# A minibinder against glycolipid transfer protein

The target was glycolipid transfer protein.

Target sequence: MALLAEHLLKPLPADKQIETGPFLEAVSHLPPFFDCLGSPVFTPIKADISGNITKIKAVYDTNPGKFRTLQNILEVEKEMGLRFIQVFLQSICDGERDENHPNLIRVNATKAYEMALKKYHGWIVQKVFQAALYAAPYKSDFLKALSKGQNVTEEECLEKTRLFLVNYTATIDAIYEMYTKMNAELNYTV

Starting binder sequence: QLSFKELLKKKGFDDETIEPYTKIYNKVKEEWENGDDGDDGMTEEELKVKVAELFAYYERQNQ

All structures and binding effects described here were computed predictions, not measurements.

## The contact faces of helices 2 and 3

Trial 1 mutated binder Ile24 to Glu in helix 2 and Phe55 to Tyr in helix 3. Both original residues touched target Val128, and Ile24 also met target Ala132. The call for this pair was that predicted binding fell sharply. No reliable bound arrangement emerged. Placing a charge against a nonpolar patch was probably costly, although the two mutations were not separated.

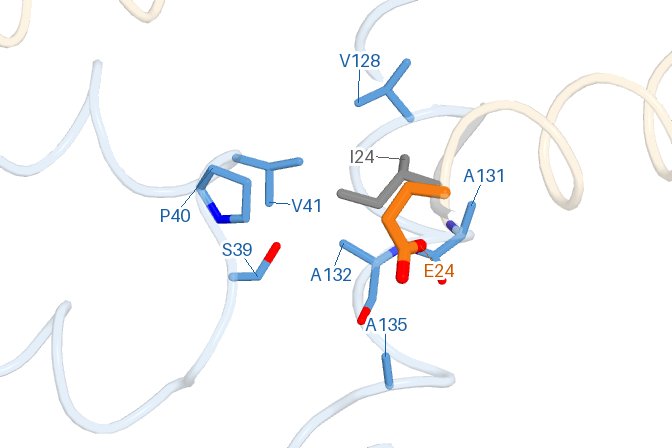
Binder Ile24 to Glu, laid onto the earlier pose near target Val128 and Ala132, with the old side chain gray, the new one orange and target residues blue. Only one of the repeated predictions is pictured each time, with dashes for its possible hydrogen bonds; the text counts only contacts that most of the models share.

Trial 2 changed binder Lys27 to Met in helix 2 and Tyr58 to Ile in helix 3. The lysine had rested against target Ala131 and Tyr134, and the tyrosine against target Val41 and Pro44. The predicted binding verdict was strongly unfavorable. The binder sat differently, with Met27 on target Gln130 and Ile58 lacking a stable partner. Losing the aromatic ring may have removed an anchor.

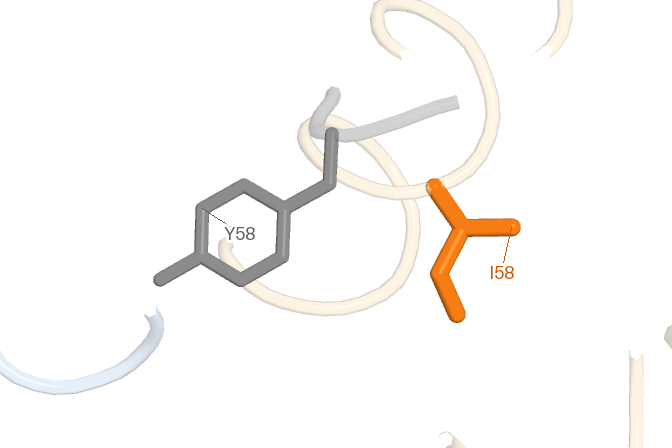
Binder Tyr58 to Ile, with the old binder laid onto the new pose and no target residue near enough to draw.

Trial 3 shortened binder Ile24, which touched target Val128 and Ala132, to Val. The model suggested that recognition was essentially unaffected. Valine kept both partners and added target Val41 and Ala131, while binder Tyr58 lost target Val41. A smaller branched hydrocarbon apparently served equally well, but the mutation was not carried forward.

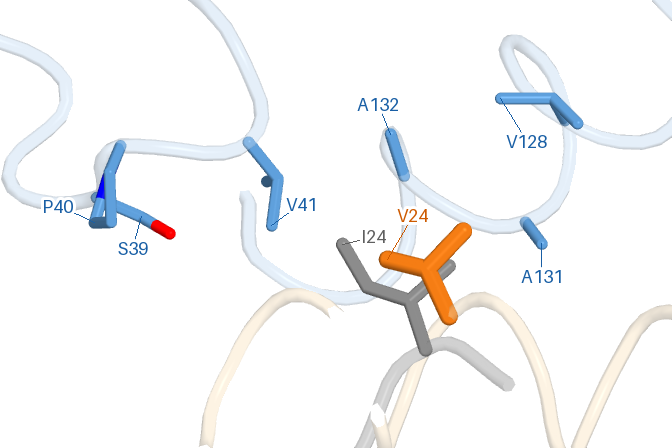
Binder Ile24 to Val among target Val41, Val128, Ala131 and Ala132.

Trial 4 changed binder Lys50, a helix 3 residue lying against target Ile124, to Trp. The computed call was a large drop in binding. Tryptophan touched target Ile124 and Val125, but the binder shifted. The rigid ring probably could not fit where the flexible lysine had lain without disturbing the interface.

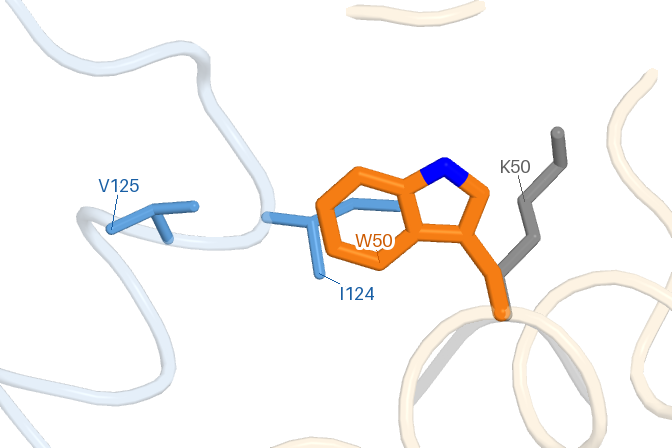
Binder Lys50 to Trp beside target Ile124 and Val125.

Trial 5 combined binder Lys27 to Arg with Leu54 to Tyr. The lysine had contacted target Ala131 and Tyr134, and the leucine, in helix 3, target Val125 and Val128. The verdict on modelled binding was very unfavorable. Both replacements kept those partners, and Tyr54 formed a hydrogen bond to the backbone of target Val41, which now touched binder Phe55 in place of Tyr58. Crowding by the new ring seemed a likelier cause than the conservative change to arginine.

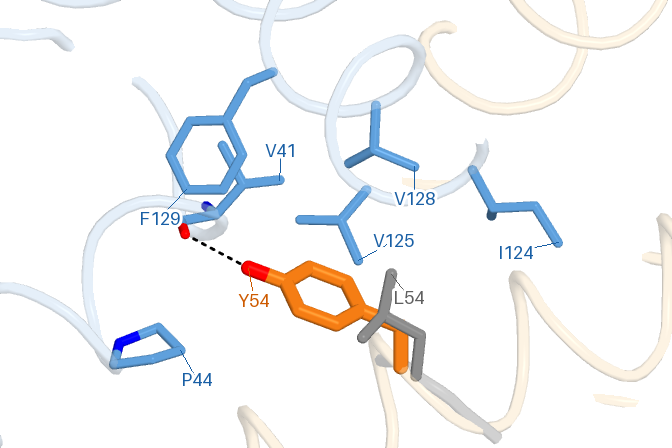
Binder Leu54 to Tyr near target Val41, Val125 and Val128.

Trial 6 mutated binder Phe55 to Tyr and Tyr58 to Leu. The former had touched target Val128, the latter target Val41 and Pro44. The model suggested that the pair hindered recognition. Tyr55 stayed on target Val128, while Leu58 met target Thr43, Pro44 and Ala47. Gains elsewhere, including a salt bridge from binder Asp37 to target Lys127, did not compensate. Losing the ring at position 58 was again a plausible but unisolated cause.

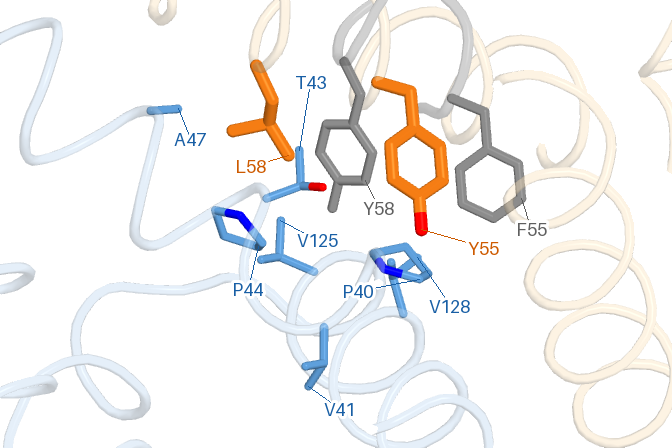
Binder Tyr58 to Leu and Phe55 to Tyr, with target Val41, Thr43, Pro44 and Val128.

## The connecting loop and helix 3

Trial 7, still made from the starting design, changed binder Asp37 to Ala in the loop, where the aspartate had leaned on target Trp123. The call was that predicted binding went up, and this variant became the running best. Alanine only grazed the tryptophan, so added contact did not explain the gain. Removing a carboxylate may have spared the cost of stripping its water beside an aromatic ring.

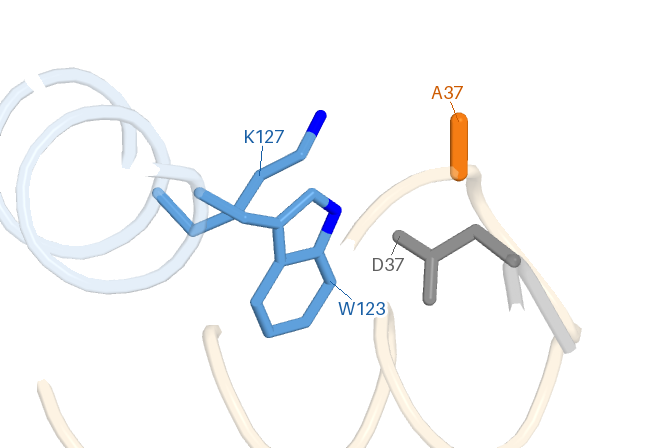
Binder Asp37 to Ala near target Trp123 and Lys127.

Trial 8 introduced binder Leu54 to Tyr alone into the new running best, replacing the leucine that lay against target Val125 and Val128. The predicted verdict was strongly unfavorable. Tyrosine retained those partners, reached target Val41, Pro44 and Phe129, and again bonded to the Val41 backbone. However, binder Asn62 lost its hydrogen bond to target Thr43. This mutation alone thus sufficed for a large loss despite its added contacts, perhaps because its bulk displaced helix 3.

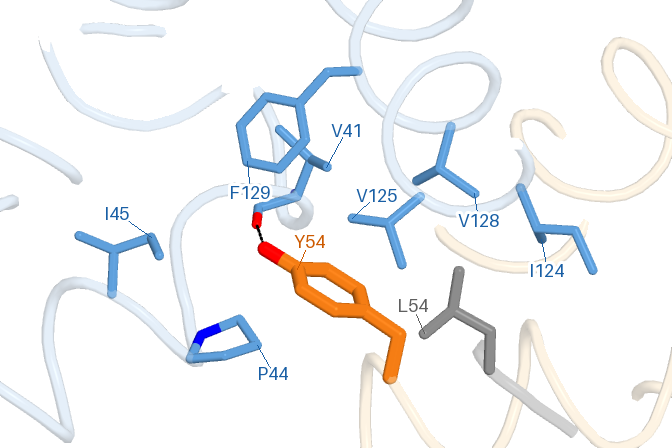
Binder Leu54 to Tyr among target Val41, Pro44, Val125, Val128 and Phe129.

Trial 9 mutated binder Gly38, a loop residue that just brushed target Trp123, to Glu. The model suggested poorer recognition. Glutamate made similarly marginal contact, which left the loss unexplained. The loop may have needed the backbone freedom of glycine, or tolerated another negative charge poorly.

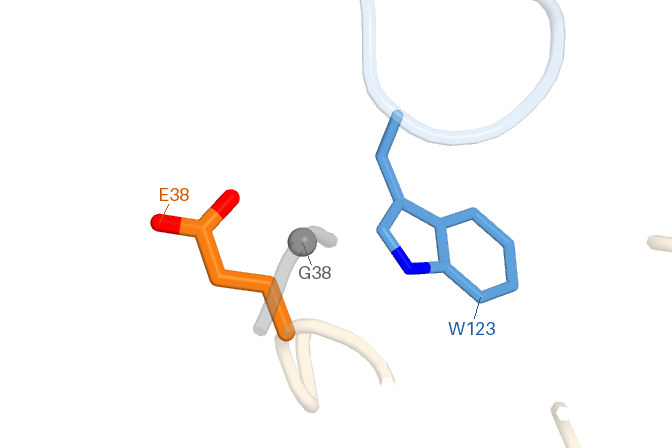
Binder Gly38 to Glu near target Trp123.

Trial 10 changed binder Asn62 to Gln at the end of helix 3, where asparagine had touched and hydrogen-bonded to target Thr43. The computed call was that binding went down. Glutamine lay against target Lys46 and Ala47 instead, and binder Asp40 gained a hydrogen bond to target Trp123. The extra methylene probably carried the amide past its original partner.

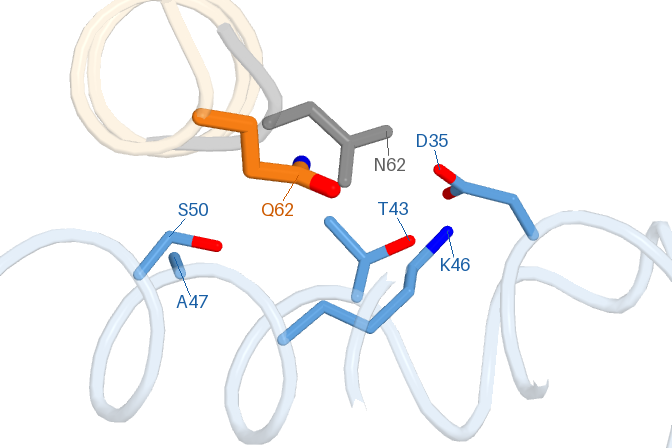
Binder Asn62 to Gln, with the old binder laid onto the new pose near target Thr43, Lys46 and Ala47.

## The center and rim of the interface

Trial 11 paired binder Val28 to Thr, in helix 2, with Leu54 to Lys. The valine had contacted target Trp123, Lys127 and Val128, and the leucine target Val125 and Val128. The predicted binding verdict was heavily unfavorable. Thr28 retained only target Lys127, and Lys54 only target Val125, while binder Leu47 lost target Ile124. Both polar replacements had left target Val128, suggesting that it needed hydrocarbon neighbors.

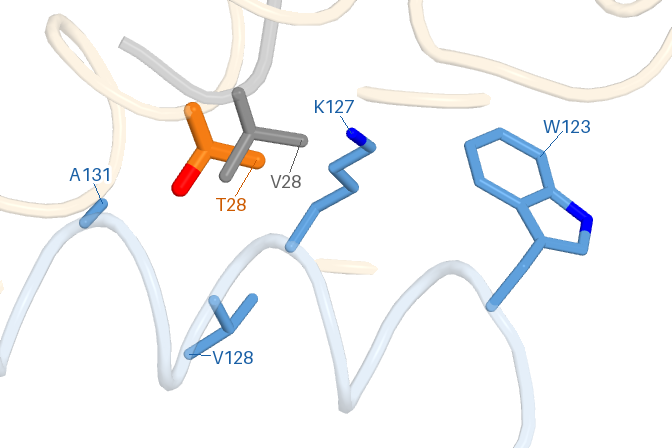
Binder Val28 to Thr beside target Trp123, Lys127 and Val128.

Trial 12 changed binder Ile24 to Asp and Val28 to Trp. The isoleucine had met target Val128 and Ala132, the valine target Trp123, Lys127 and Val128. The model suggested severely hindered recognition and could not place the binder with confidence. A buried charge, an oversized ring or both could have been responsible.

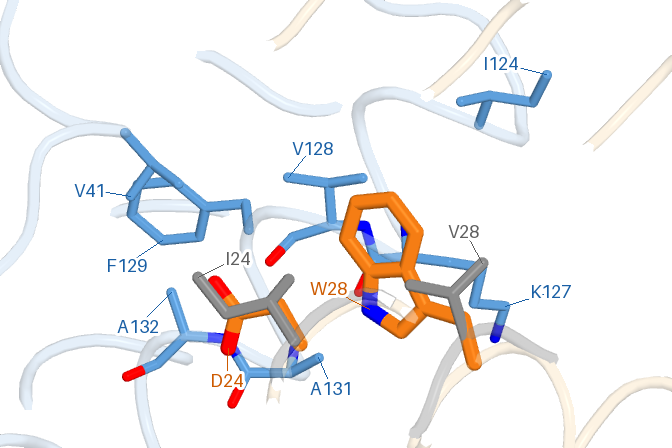
Binder Val28 to Trp and Ile24 to Asp, laid onto the earlier pose near target Lys127, Val128 and Ala132.

Trial 13 mutated binder Val51 to Met and Asn62 to Ser, both in helix 3. The valine had scarcely reached target Ile124 and Val128, whereas the asparagine hydrogen-bonded to target Thr43. The call was that predicted binding stayed flat, and neither mutation was kept. Methionine remained peripheral, and serine only skimmed the threonine. The hydrogen bond therefore seemed dispensable here, so its loss alone might not have explained trials 8 and 10.

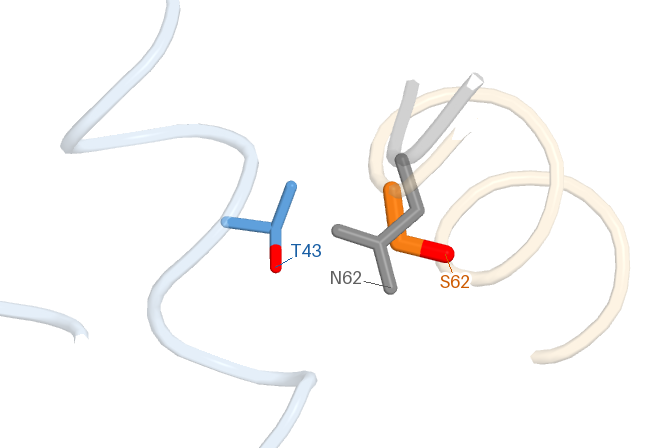
Binder Asn62 to Ser near target Thr43.

Trial 14 combined binder Lys27 to Met with Gln61 to Leu. The lysine had rested on target Ala131 and Tyr134, while the glutamine, in helix 3, hardly reached target Thr43 and Ala47. The predicted verdict was favorable, and both mutations joined the running best. Met27 kept the lysine's partners, Leu61 settled against target Thr43 and Pro44, and binder Tyr58 gained target Pro40. Nonpolar side chains plausibly suited both edges, although neither mutation could be credited alone.

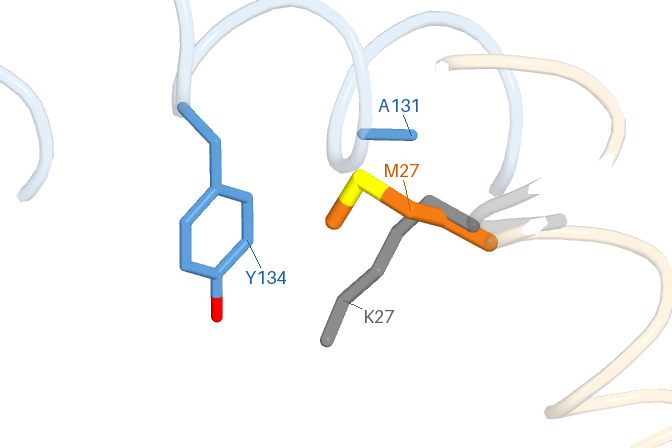
Binder Lys27 to Met beside target Ala131 and Tyr134.

Trial 15 changed binder Tyr21 to Asn and Glu31 to Ala in helix 2, where they had touched target Pro40 and Trp123, respectively. The model suggested little effect on recognition, and the running best stood. Asn21 had no lasting partner, and Ala31 met target Lys127. Binder Ile24 gained target Ala131, but other contacts with target Pro40, Thr43 and Trp123 disappeared. The contacts did not readily explain the neutral result.

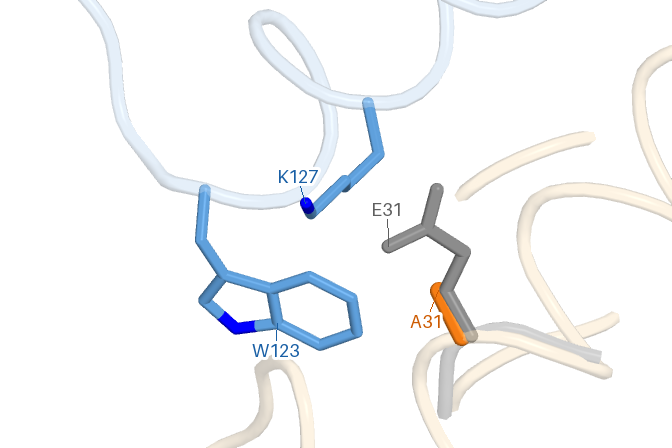
Binder Glu31 to Ala near target Trp123 and Lys127.

## The interface as a whole

The overall best design came from trial 14 and carried Lys27 to Met, Asp37 to Ala and Gln61 to Leu. Its predicted binding was far better than that of the starting design, and its interface was modelled with confidence.

Final binder sequence: QLSFKELLKKKGFDDETIEPYTKIYNMVKEEWENGDAGDDGMTEEELKVKVAELFAYYERLNQ

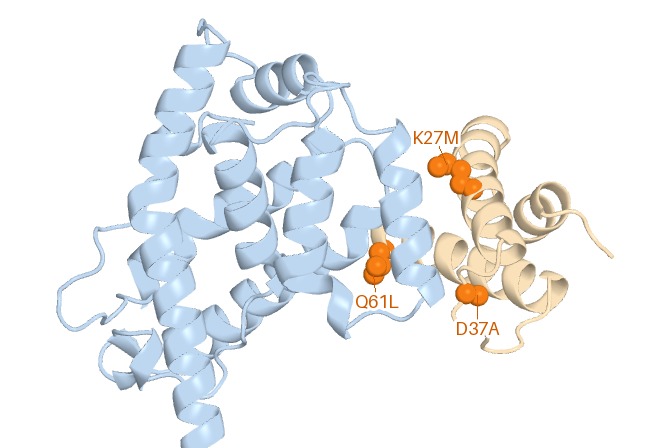
The final complex, with the target pale blue, the binder pale orange and side chains that differ from the start as orange spheres.

The predictions favored a nonpolar center of closely matched size, with binder Ile24, Val28, Leu54 and Phe55 surrounding target Val128 and valine also acceptable at position 24. On the target helix running through Pro40 and Pro44, they favored an aromatic binder Tyr58. Around the edges, they preferred binder Met27 and Leu61 as a pair, flexible lysine over tryptophan at 50, a short polar residue at 62, and small, uncharged Ala37 and Gly38 near target Trp123.

The predictions argued against bulky rings at binder positions 50 and 54 and, on the evidence of paired mutations, against charged or polar groups at 24, 28 and 54. Side chains that fitted the existing arrangement generally fared better than larger ones that merely touched more of the target.